# Designing a minibinder against a bacterial DUF1934 protein

The target is a bacterial DUF1934 domain-containing protein.

Target sequence: MRRKKVLLSVTGIAQDINRQEEADEMRLVTTGELSGDTEQGPWHLRYTETQPDSATTDRITFTMDKGTVTMMREGEVSTSMIFSQGSRYEGSYETPWGALEMGVFPTQVRYRVDDEKGEVVLKYQLDIQGHYSSMREMRIRFARSRRS

Starting binder: MEKEIEILEKASQEPEFSPKELREILDILKELLKKAKDDKKIQKKIKKIQKKFLKNFVNYNIVGV

All structures and binding effects here are computer predictions, not measurements.

## The end of helix 3 and the tail

Would I28→K, K30→T and I62→T hurt how this binder sticks to the target? No, they are predicted to help, and this design becomes the baseline. Binder position 28 makes no lasting contact, while T30 loses a hydrogen bond to the backbone of target P96. At the end of helix 3, the smaller T62 still meets target R73 and V77 but leaves Y93. These contacts do not explain the gain.

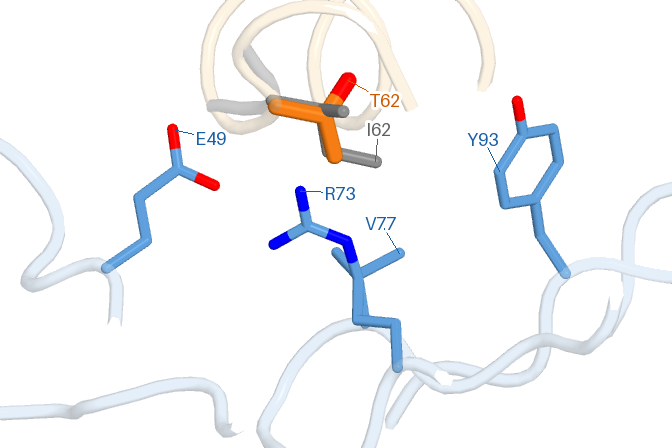
I62→T beside target R73, V77 and Y93, with the old side chain gray, the new one orange and target residues blue. The close-ups each come from a single predicted structure, whose polar contacts are dashed; the text goes by what most predictions agree on, which may be fewer bonds.

Do P19→L, K45→R, N61→Y and G64→N make a better binder? Yes, in the prediction, and all are carried forward. Y61 keeps the asparagine's contact with target Q51, extends to V77 and hydrogen-bonds to D58 and E76. In the tail, N64 trades glycine's backbone bond to target Y124 for contact with V10 and M26 and a bond to the G12 backbone. L19 only grazes the target and R45 makes no stable contact, so the added reach at 61 and 64 is the likeliest explanation.

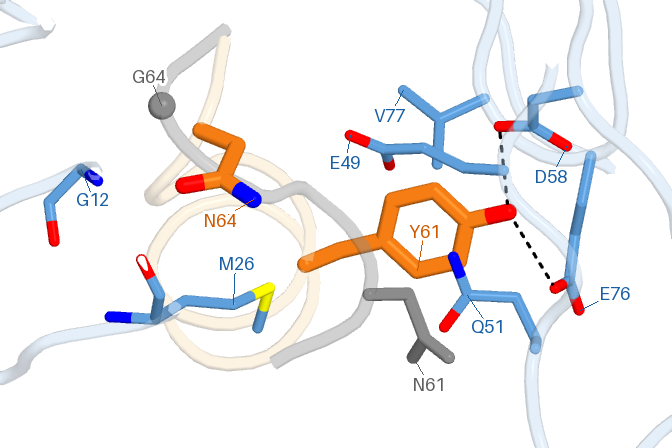
N61→Y and G64→N with target G12, M26, Q51, D58, E76 and V77.

What do K55→E, F57→I and V58→L do to the interaction? They are predicted to loosen it, so the baseline stays. E55 largely loses lysine's contacts with target L100 and Q129. I57 keeps target W97 but loses V77, which L58 picks up. Binder N59 also loses its bonds to target R136. Carboxylate may suit the greasy L100 patch poorly, though no edit is isolated.

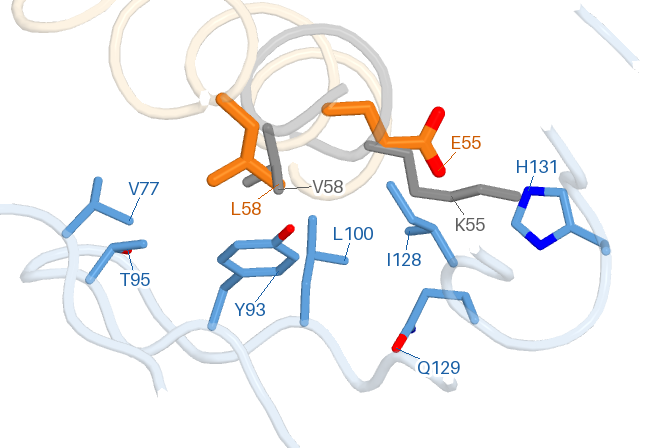
V58→L and K55→E with target V77, Y93, L100, I128 and Q129.

Do Q50→K, K55→I and V63→R hurt or help? They help predicted binding and enter the baseline. K50 lies against target W97 and bonds to its backbone, where glutamine only brushed it. I55 keeps target L100 and swaps Q129 for I128, a sensible hydrophobic match. R63 retains only target M26 from valine's broad contacts, so helix 3 is the more plausible source of the gain.

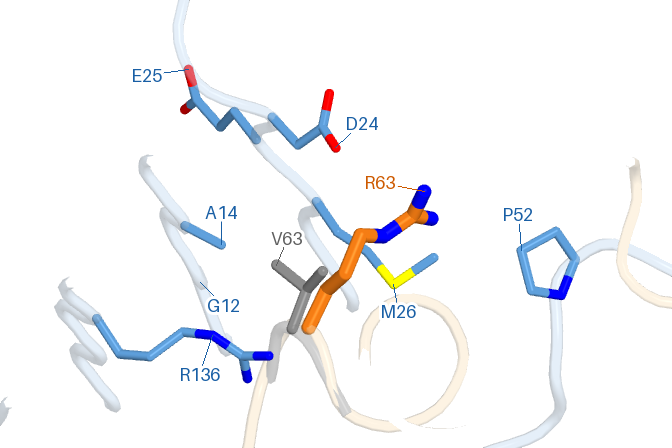
V63→R with target G12, A14, D24, E25 and M26.

How do E31→K, N59→I and V65→N affect recognition? It looks essentially the same in the model, and the baseline stands. Position 31 has no lasting contact. I59 exchanges hydrogen bonds to target S133 and R136 for contact with Y132. N65 leaves target F62 and M71, keeps M138 and bonds to Y47 and R73. These trades may roughly cancel.

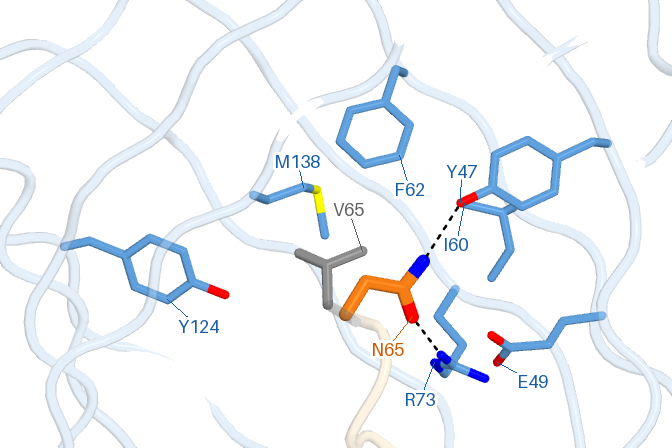
V65→N with target Y47, F62, R73 and M138.

Is it worth pairing N59→I and V65→N with K51→T? Not for binding; no change is expected. I59 and N65 make the same trades again, and the short T51 only skims target Q129, against which lysine rested. That contact appears dispensable.

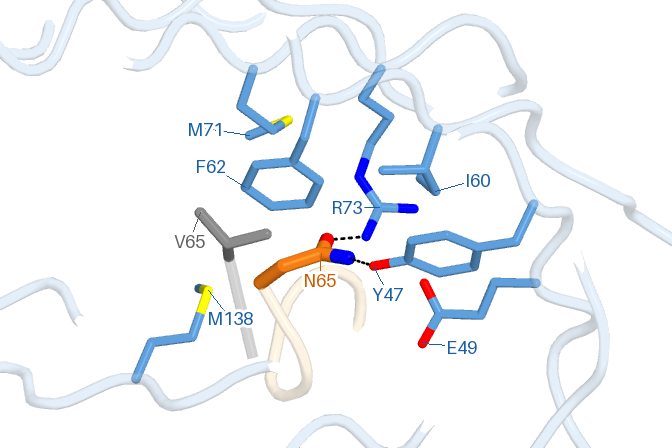
V65→N with target Y47, F62, M71, R73 and M138.

## Around target W97 and the neighbouring strands

Would L26→G, D27→E, F57→L and Y61→H hurt? Yes, predicted binding falls sharply, and they are dropped. On helix 2, G26 nearly loses target W97, though E27 keeps the hydrogen bond to it. L57 swaps target E76 for T95. H61 still bonds to target D58 but loses Q51 and T56. Smaller side chains probably cover this surface less well, and glycine can also destabilize a helix.

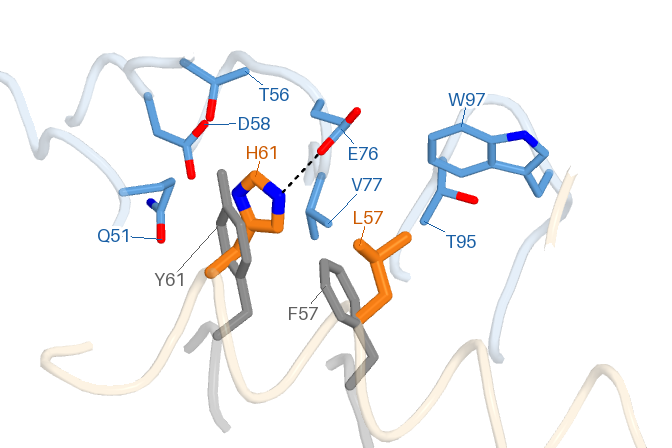
Y61→H and F57→L with target Q51, T56, D58, E76, V77 and W97.

Do D27→T, L32→M, A36→S and V65→N make a better binder? No, it is modelled as much the same. T27 preserves the hydrogen bond to target W97, suggesting that a charge is unnecessary there. Positions 32 and 36 have no stable contacts, and N65 keeps only target M138.

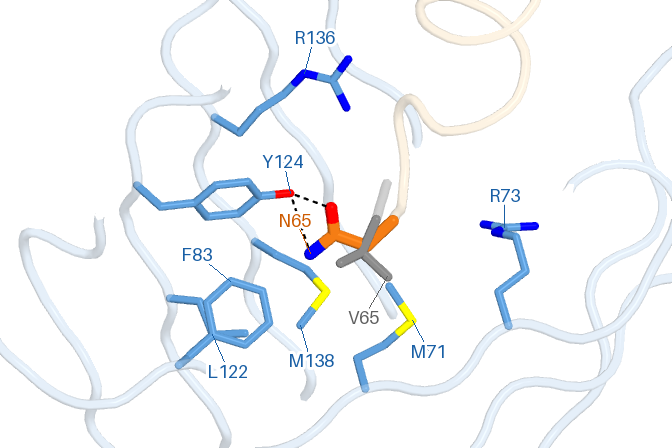
V65→N with target M71, R73 and M138.

What do K40→P, K51→T and N59→I do to the interaction? Nothing notable; it is predicted to hold. Position 40 makes no lasting contact, T51 eases off target Q129, and I59 again trades S133 and R136 for Y132. With V65 unchanged, that trade apparently needs no compensation from N65.

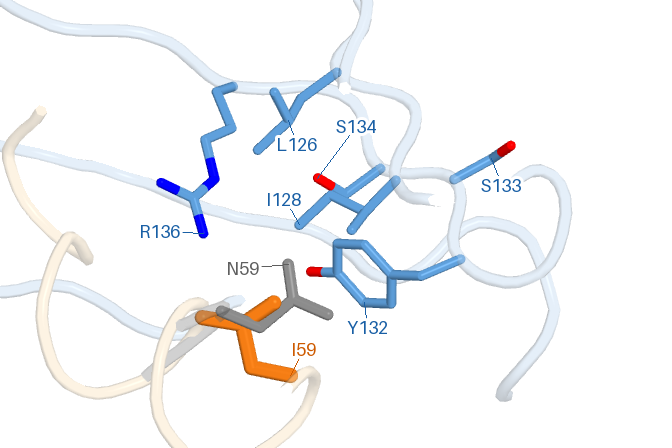
N59→I with target Y132, S133 and R136.

Do R23→A, L54→M and F57→Y hurt or help? Neither, according to the prediction. A23 gives up salt bridges to target D53 and E76 but still meets W97. M54 stays against target W97 and L100, exchanging T95 for G98. Y57 keeps phenylalanine's contacts and adds a hydrogen bond to target E76. Either the salt bridges matter little or the other edits offset their loss.

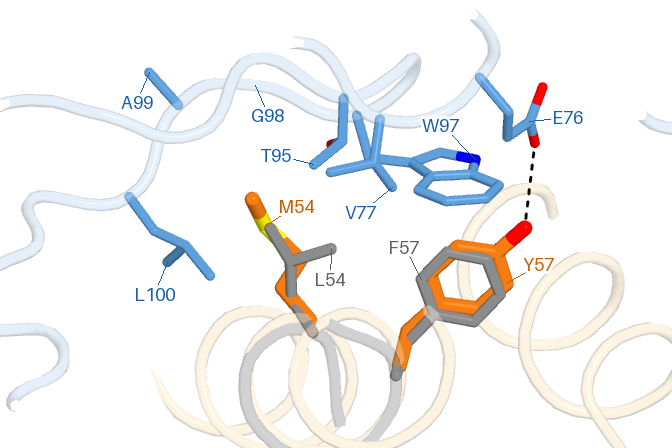
L54→M and F57→Y with target E76, V77, W97 and L100.

## The tail and the helix faces

What becomes of recognition with E31→K, N59→V and V65→N? The computed result is about level with the baseline. K31 again has no stable contact, and V59 leans on target Y132 as isoleucine did. N65 keeps target M138 and now bonds to Y124 and, through its backbone, R73. Its shifting partners suggest a loosely specified fit.

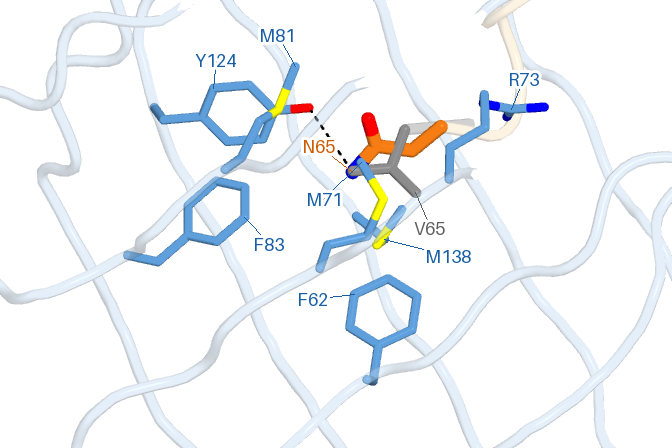
V65→N with target F62, R73, Y124 and M138.

Are R23→N, F57→L and N64→V worth making? Probably not; binding is predicted to fall steeply. N23 loses the salt bridges, and L57 leaves target E76 and V77. V64 keeps target V10 but loses M26 and the hydrogen bonds to G12 and E49. Since the salt bridges were lost without penalty alongside A23, suspicion falls more on 57 and 64.

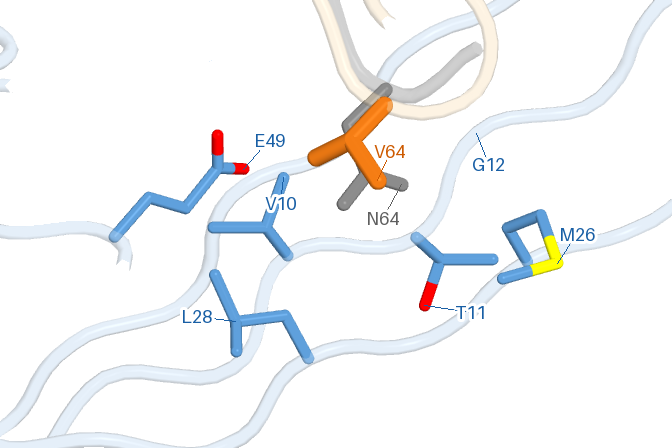
N64→V with target V10, G12, M26 and E49.

Would L26→G, I46→V, K51→I and V65→S hurt? Yes, they are predicted to. G26 again uncovers target W97, I51 hardly reaches Q129, and S65 retains only M138. Position 46 has no lasting contact. Similar losses at 51 and 65 were tolerated earlier, which makes glycine the leading suspect.

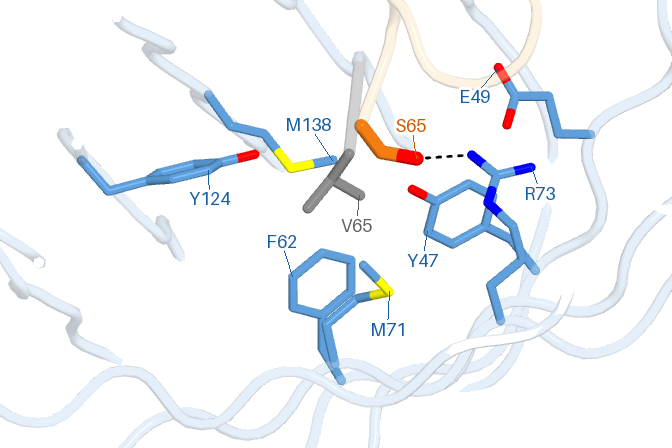
V65→S with target F62, M71 and M138.

Do F57→H, N59→D and V65→I make a better binder? No, no real difference is expected. H57 loses target V77 but keeps its ring against W97 and bonds to E76. D59 forms a salt bridge with target R136 and a hydrogen bond to Y132. I65 adds target F83 to valine's hydrophobic contacts. The new interactions bring no net gain.

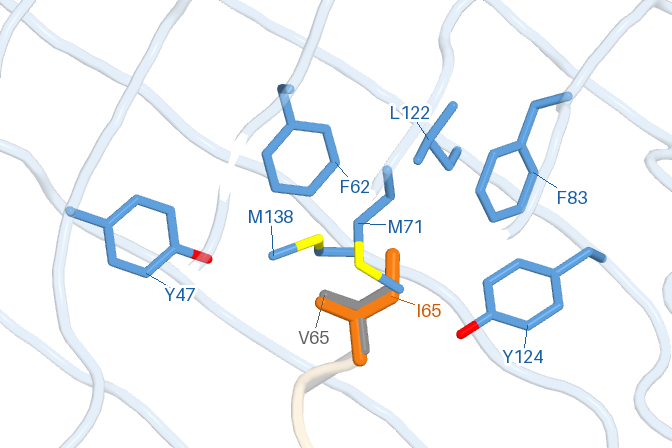
V65→I with target F62, M71, F83 and M138.

What do K41→E, K47→I and K51→T do to the interaction? It should hold unchanged. Positions 41 and 47 have no stable contacts, so T51's retreat from target Q129 is the only interface change. This is the clearest sign that binder K51 contributes little.

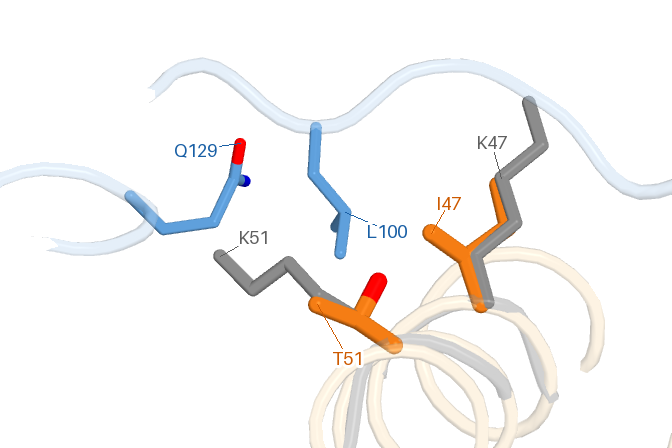
K51→T and K47→I with target L100 and Q129.

Do I5→V, D27→T and V65→N hurt or help? Neither is predicted. V5, on helix 1, makes no lasting contact, and T27 again bonds to target W97. N65 once more trades target F62 and M71 for bonds to Y47 and R73.

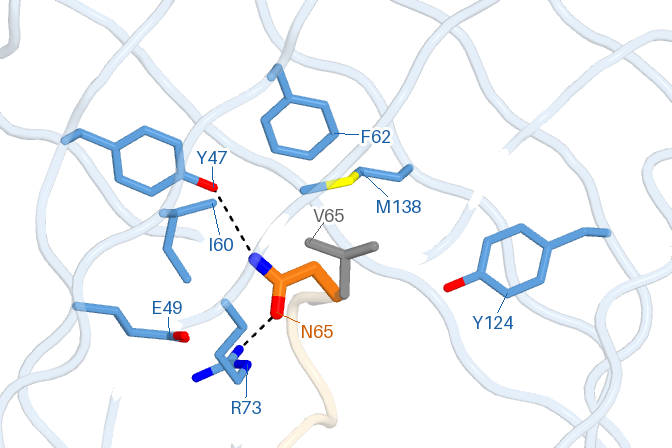
V65→N with target Y47, F62, R73 and M138.

How do R23→F, L26→R and Y61→L affect recognition? It suffers badly in the prediction. The model cannot place the binder reliably, so no new contacts can be read. The edits remove R23's salt bridges, L26's hydrophobic contact with target W97 and Y61's side-chain hydrogen bonds, and their separate costs are unknown.

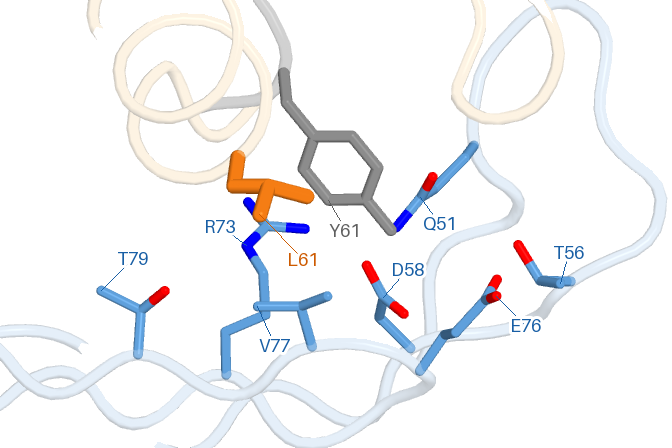
Y61→L with target Q51, T56, D58, E76 and V77.

## What the target asks of a binder

The best design is the baseline from the fourth trial, predicted to bind far better than the start and modelled with a confident interface. It carries P19→L, I28→K, K30→T, K45→R, Q50→K, K55→I, N61→Y, I62→T, V63→R and G64→N.

Final binder: MEKEIEILEKASQEPEFSLKELREILDKLTELLKKAKDDKKIQKRIKKIKKKFLINFVNYYTRNV

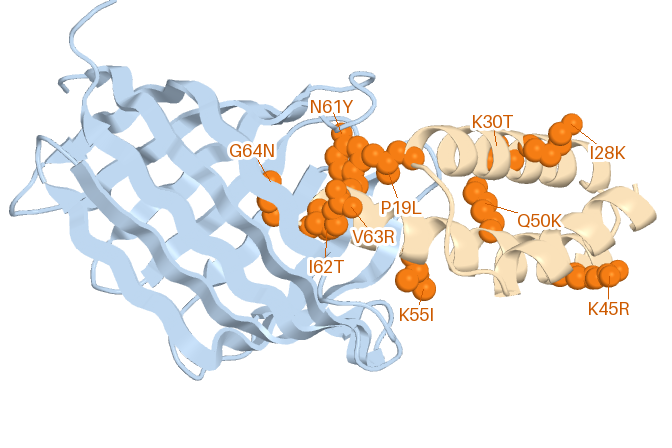
The final complex, with the target pale blue, the binder pale orange and side chains that differ from the start as orange spheres.

Because the edits came in groups, these preferences are inferences. The predictions favor surrounding target W97 with binder L26, K50, leucine or methionine at 54, an aromatic ring at 57 and a hydrogen-bonding side chain at 27. They favor hydrophobic I55 and V58 against target L100. Y61 spans target Q51, T56, D58, E76 and V77, combining a broad ring with hydrogen bonds, while N64 offers polar bonds to target G12 and E49.

Binder positions 51 and 59 look permissive, 65 accepts valine, isoleucine or asparagine, and the salt bridges from 23 appear expendable. The predictions weigh against glycine or arginine at 26, glutamate at 55, leucine or isoleucine at 57, histidine or leucine at 61 and valine at 64, each seen only in designs expected to bind worse.